Q: The target is a DNA-binding MarR family transcriptional regulator from Micromonosporaceae.

Target sequence: MSVEERWLTEAQARAWSQFIRTSQRLEQRLDRDLKSGHDLSHTQYEILVRLADPGTATGNVRMSDLAADLVTAKSAATYQIGQLVERGLVARVKCAEDARTTYVTLTDAGRELLGRAAPDHLGRVRELFLDGLSAAELEMLTDALDRTCARIIAARKRRS

Starting binder: MRVEEILKLASGFPPESAKLLKRLIRLLEEKIKNSKGDPELQKRYKRVLRAVARFIEERLSSGSSSDSEVAEFVDKVEFYLQLI

A: All structures and binding outcomes here are computed predictions, not measurements.

Q: The first trial changes binder Gly37 to Val and Gln42 to Asn. What happens?

A: Gly37, in a loop, only grazes target Asp146, Cys149 and Ala150, while Gln42 in helix 3 has no lasting target contact. The modelled interaction gets stronger, and this design becomes the baseline. Val37 rests against target Asp146 and Ala150, and binder Asp38 now meets target Cys149. Asn42 stays off the target, so valine's added surface is the likelier cause, though this trial does not separate the two.

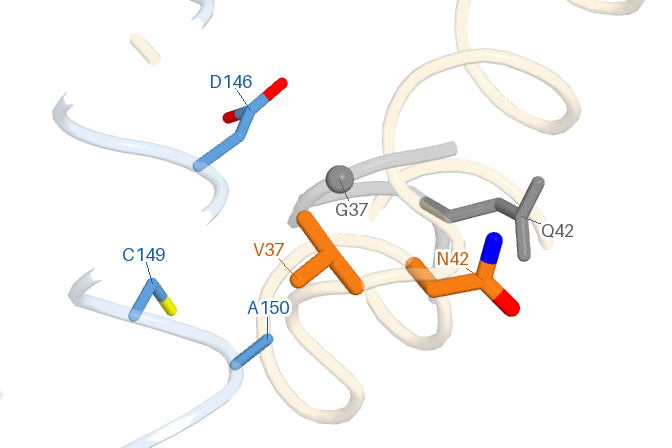
Gly37 to Val and Gln42 to Asn, with old side chains gray, new ones orange, and target Asp146, Cys149 and Ala150 blue. The close-ups each come from a single predicted structure, whose polar contacts are dashed; the description keeps to bonds found in a majority of the models.

Q: What about binder Lys19 to Arg with Tyr45 to Lys?

A: These sit in helices 2 and 3, and neither steadily touches the target. The modelled interaction weakens. The new residues find no partners either, yet binder Val37, Asp38 and Leu83 lose target Ala150, Cys149 and Ala118, respectively. The effect may be indirect, through the binder's own shape.

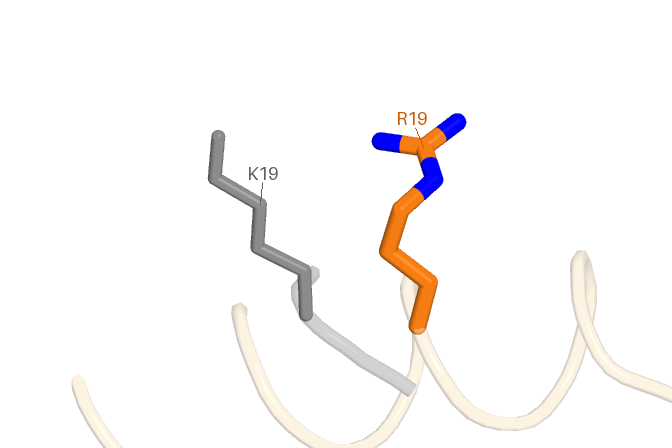
Lys19 to Arg, with no target residue near enough to draw.

Q: And binder Glu40 to Trp with Tyr80 to Leu?

A: Glu40 in helix 3 forms a salt bridge with target Arg156. Tyr80 in helix 4 lies against target Val49, Ala52, Asp53 and Pro54, hydrogen bonding to Asp53. The modelled interaction gets much weaker. Trp40 packs and hydrogen bonds with target Asp69 instead, and Leu80 keeps only Ala52 and Pro54. Leucine lacks tyrosine's reach and hydroxyl, and tryptophan has no charge, so either loss could matter.

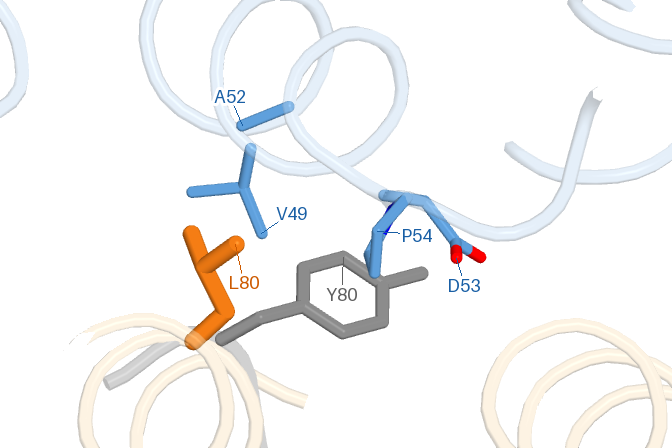
Tyr80 to Leu beside target Val49, Ala52, Asp53 and Pro54.

Q: How do binder Phe79 to Glu and Leu83 to Gln fare?

A: Both are in helix 4, where Phe79 covers target Gly115 and Ala118, and Leu83 nestles among target Val49, Leu114, Ala118 and Leu122. The modelled interaction becomes far weaker. The binder cannot be placed reliably, so its new contacts are unknown. Polar side chains probably suit this nonpolar patch poorly, since they must shed water to enter it.

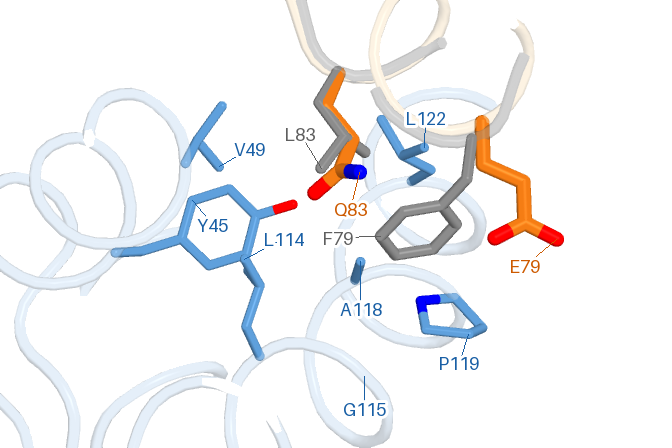
Phe79 to Glu and Leu83 to Gln, with target residues including Val49, Leu114, Gly115, Ala118 and Leu122.

Q: What comes of binder Arg2 to Ser and Val37 to Gly?

A: Arg2, in the opening loop, has no steady partner on the target, while Val37 touches target Asp146 and Ala150. The result is a weaker modelled interaction. Gly37 only brushes Asp146, binder Asp38 leaves target Cys149, and binder Glu40 loses target Arg156. This suggests that valine helps seat the neighboring residues too.

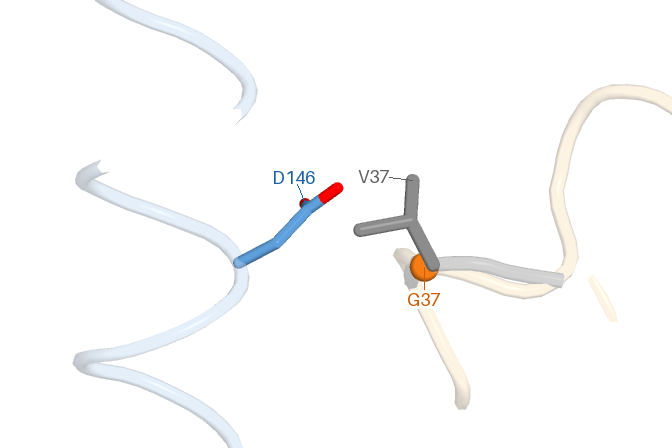
Val37 to Gly near target Asp146, with the old binder overlaid on the new pose.

Q: Suppose the binder takes Val37 to Arg and Arg47 to His?

A: Val37 has those same contacts. Arg47 in helix 3 forms a salt bridge with target Asp53, touches Gly55 and sits near the like-charged target Arg50. Here the modelled interaction gets weaker. Arg37 pairs with target Asp143 and keeps Asp146, but His47 retains only Gly55, and binder Tyr80 loses its hydrogen bond to Asp53. The new salt bridge apparently cannot offset the losses, which include binder Glu40's link to target Arg156.

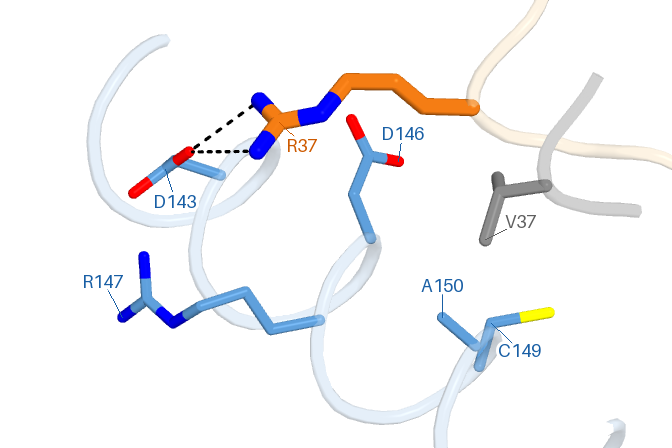
Val37 to Arg among target Asp143, Asp146, Arg147, Cys149 and Ala150.

Q: What do binder Glu40 to Ile and Leu83 to Phe do?

A: Glu40 pairs with target Arg156, and Leu83 occupies the nonpolar patch around target Leu114. The modelled interaction weakens sharply. Ile40 touches target Asp69 but cannot form a salt bridge. Phe83 keeps target Val49, Ala118 and Leu122 but misses Leu114. The lost charge, a poorer fit of the flat ring, or both may be responsible.

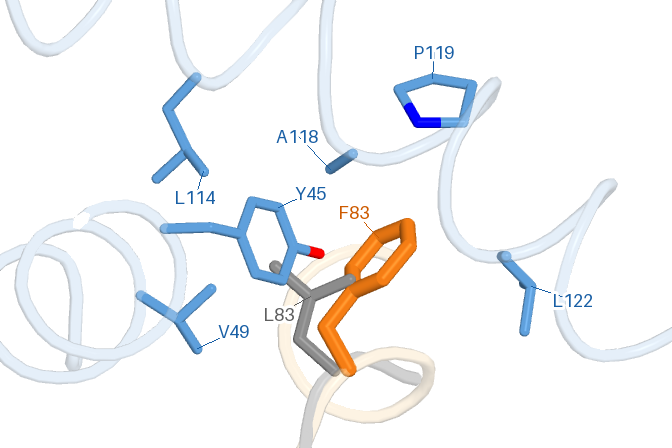
Leu83 to Phe, with target residues including Val49, Leu114, Ala118 and Leu122.

Q: And binder Leu28 to Thr with Lys43 to Glu?

A: Neither Leu28 in helix 2 nor Lys43 in helix 3 keeps contact with the target. The modelled interaction gets stronger, and both mutations join the baseline. The new residues also stay off the target, and binder Arg47 stops touching target Gly55. The contacts do not explain this gain.

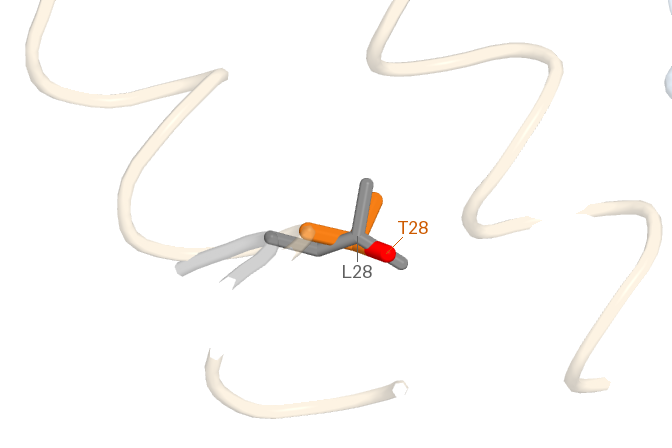
Leu28 to Thr, with no target residue within drawing range.

Q: What follows from binder Arg47 to Lys and Arg54 to Leu?

A: Arg47 pairs with target Asp53, and Arg54, further along helix 3, hydrogen bonds to the backbone of target Gly55. This trial weakens the modelled interaction. Lys47 merely skims Gly55, Leu54 has no steady partner, and binder Val48 leaves target Pro54. Arginine's reach and broad hydrogen-bonding tip may matter at either position.

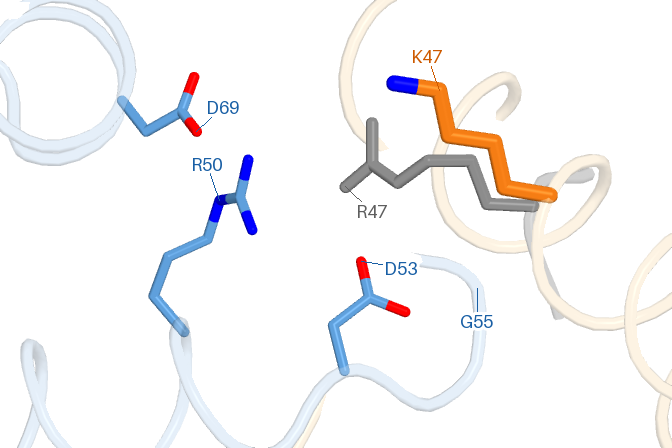
Arg47 to Lys near target Arg50, Asp53, Gly55 and Asp69.

Q: How about binder Arg44 to Asp and Phe79 to Gln?

A: Arg44 in helix 3 just reaches target Val49, while Phe79 lies over target Gly115 and Ala118. The modelled interaction gets far weaker. Asp44 brings a negative charge close to target Asp53, and Gln79 holds no contact. Charge repulsion and the loss of the aromatic ring's packing are both plausible causes.

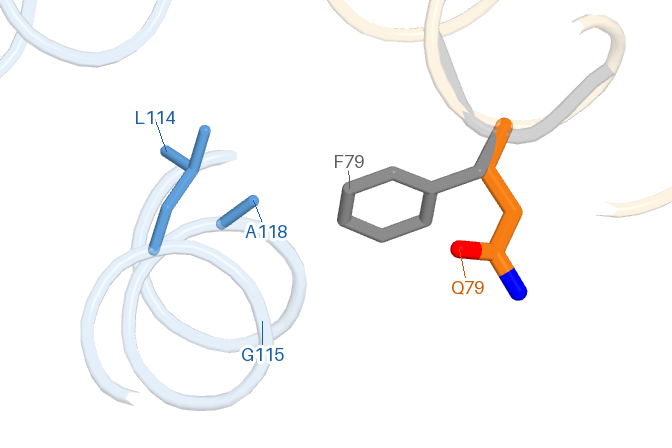
Phe79 to Gln beside target Leu114, Gly115 and Ala118.

Q: What if binder Arg47 to Lys comes with Leu83 to Tyr?

A: In this baseline, Arg47 pairs with target Asp53, and Leu83 touches target Val49, Leu114 and Ala118. A much weaker modelled interaction results. Lys47 rests on target Gly55 without the salt bridge. Tyr83 meets Ala118 and Leu122 but misses Val49 and Leu114, and binder Glu40 loses target Arg156. As with phenylalanine, a bulky ring may fit position 83 poorly, though neither ring is tested alone.

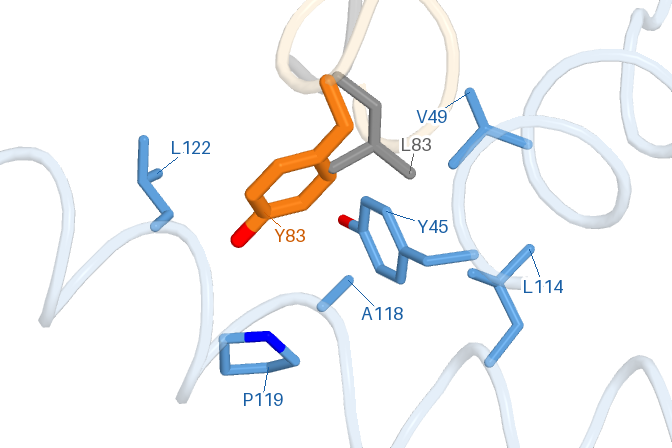
Leu83 to Tyr, with target residues including Val49, Leu114, Ala118 and Leu122.

Q: And binder Val37 to Gly with Tyr45 to His?

A: Val37 leans on target Asp146, and binder Tyr45 has no steady target contact. The modelled interaction gets weaker. Gly37 only grazes target Asp146 and Cys149, His45 finds no partner, and binder Asp38 loses Cys149. That loss accompanies both returns to glycine, supporting the idea that valine steadies the loop.

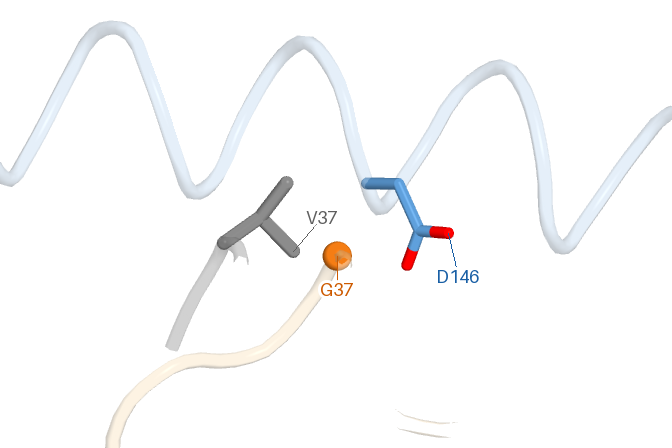
Val37 to Gly beside target Asp146.

Q: What happens with binder Leu20 to Ala and Lys76 to Tyr?

A: Leu20 in helix 2 and Lys76 in helix 4 both lack lasting target contacts. The modelled interaction strengthens, and the baseline takes both mutations. Tyr76 lies against target Ala52 and Pro54, hydrogen bonding to the Ala52 backbone and to target Arg111. Binder Ala51 also reaches Pro54. Ala20 stays off the target, so the gain probably comes from tyrosine, whose ring can pack while its hydroxyl bonds.

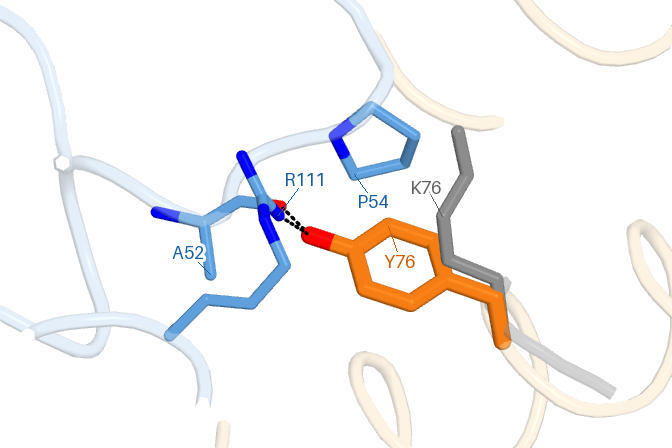
Lys76 to Tyr with target Ala52, Pro54 and Arg111.

Q: How do binder Asp38 to Asn and Ser66 to Ile turn out?

A: Both are in loops, with Asp38 against target Cys149 and Ser66 off the interface. The modelled interaction becomes weaker. Neither new residue holds a target contact, and binder Arg44 and Arg47 lose the contacts they make with target Asp69 in this baseline. Aspartate may help position the start of helix 3, but Ile66 could also contribute to the decline.

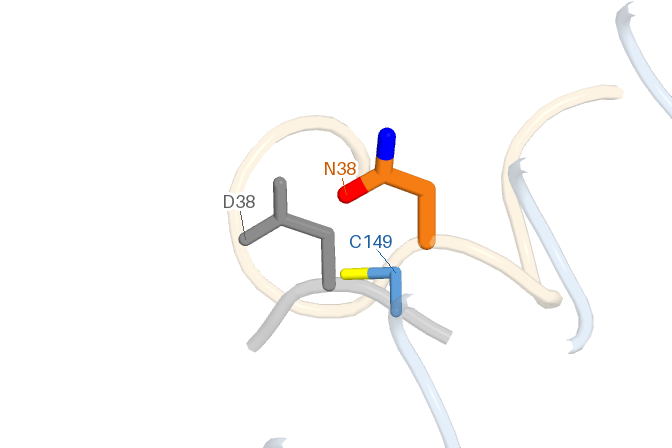
Asp38 to Asn near target Cys149.

Q: What about binder Asp38 to Glu with Arg47 to Leu?

A: Asp38 touches target Cys149, and Arg47 forms salt bridges with target Asp53 and Asp69. The pair weakens the modelled interaction. Glu38 keeps Cys149, but Leu47 only rests on target Gly55, and binder Arg54 loses its hydrogen bond there. The missing salt bridges seem the likelier cause.

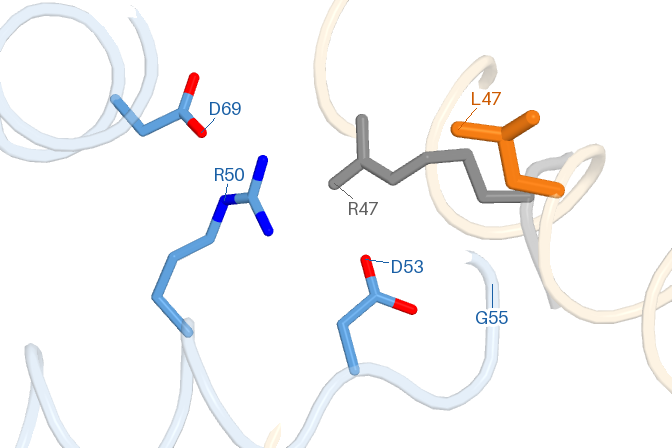
Arg47 to Leu near target Arg50, Asp53, Gly55 and Asp69.

Q: And binder Asp38 to Ile with Val48 to Lys?

A: Asp38 meets target Cys149, while Val48 in helix 3 sits against target Pro54. The modelled interaction gets much weaker. Ile38 hardly reaches Cys149, Lys48 trades Pro54 for a salt bridge with target Asp53, and binder Glu40 loses target Arg156. The added charge pair seems a poor substitute for the contacts given up.

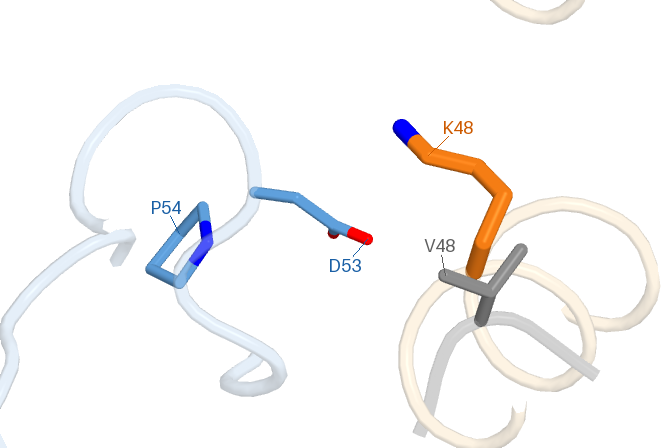
Val48 to Lys beside target Asp53 and Pro54.

Q: What do binder Arg47 to Lys and Val77 to Ile give?

A: Arg47 bridges target Asp53 and Asp69, and Val77 in helix 4 touches target Pro54. The modelled interaction weakens. Lys47 only brushes target Asp53 and Gly55, again suggesting that positive charge alone is not enough. Ile77 keeps Pro54, but binder Tyr76 stops packing against target Ala52 and Pro54, perhaps crowded by its larger neighbor.

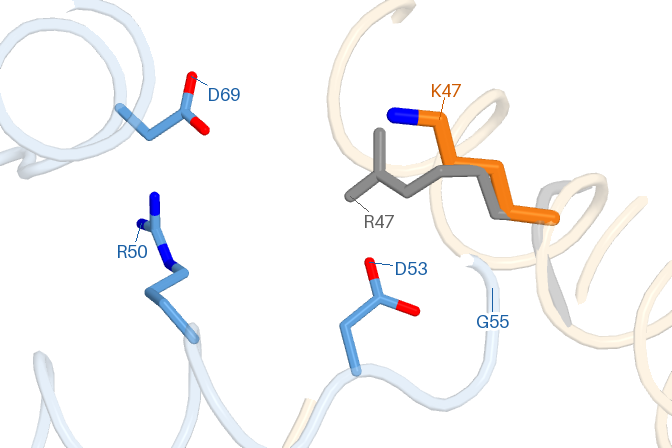
Arg47 to Lys with target Arg50, Asp53, Gly55 and Asp69.

Q: Which design comes out best overall?

A: It carries Leu20 to Ala, Leu28 to Thr, Gly37 to Val, Gln42 to Asn, Lys43 to Glu and Lys76 to Tyr. Its modelled interaction is far stronger than the starting binder's, and its interface is predicted with confidence.

Final binder: MRVEEILKLASGFPPESAKALKRLIRLTEEKIKNSKVDPELNERYKRVLRAVARFIEERLSSGSSSDSEVAEFVDYVEFYLQLI

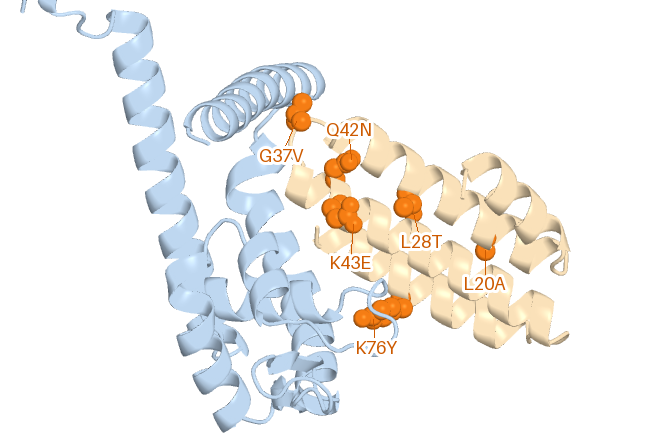
The final complex, with the target pale blue, the binder pale orange and the mutated side chains as orange spheres.

Q: So what does this target want from a binder?

A: The mutations come in pairs, so preferences at single positions are inferences. The predictions favor surrounding target Ala52 and Pro54 with tyrosines at binder positions 76 and 80 and small nonpolar side chains at 48, 51 and 77. For the nonpolar patch around target Leu114 and Ala118, they favor binder Phe79 and Leu83.

Among polar contacts, they favor binder Arg47 for target Asp53 and Asp69, binder Glu40 for target Arg156, and binder Arg54 for the backbone of target Gly55. In the loop, they favor binder Val37 and Asp38 against target Asp146 and Cys149.

On the binder, the predictions argue against polar residues at 79 and 83, aromatic rings at 83, glycine at 37, aspartate at 44, lysine at 48, and replacing Arg47, even with lysine.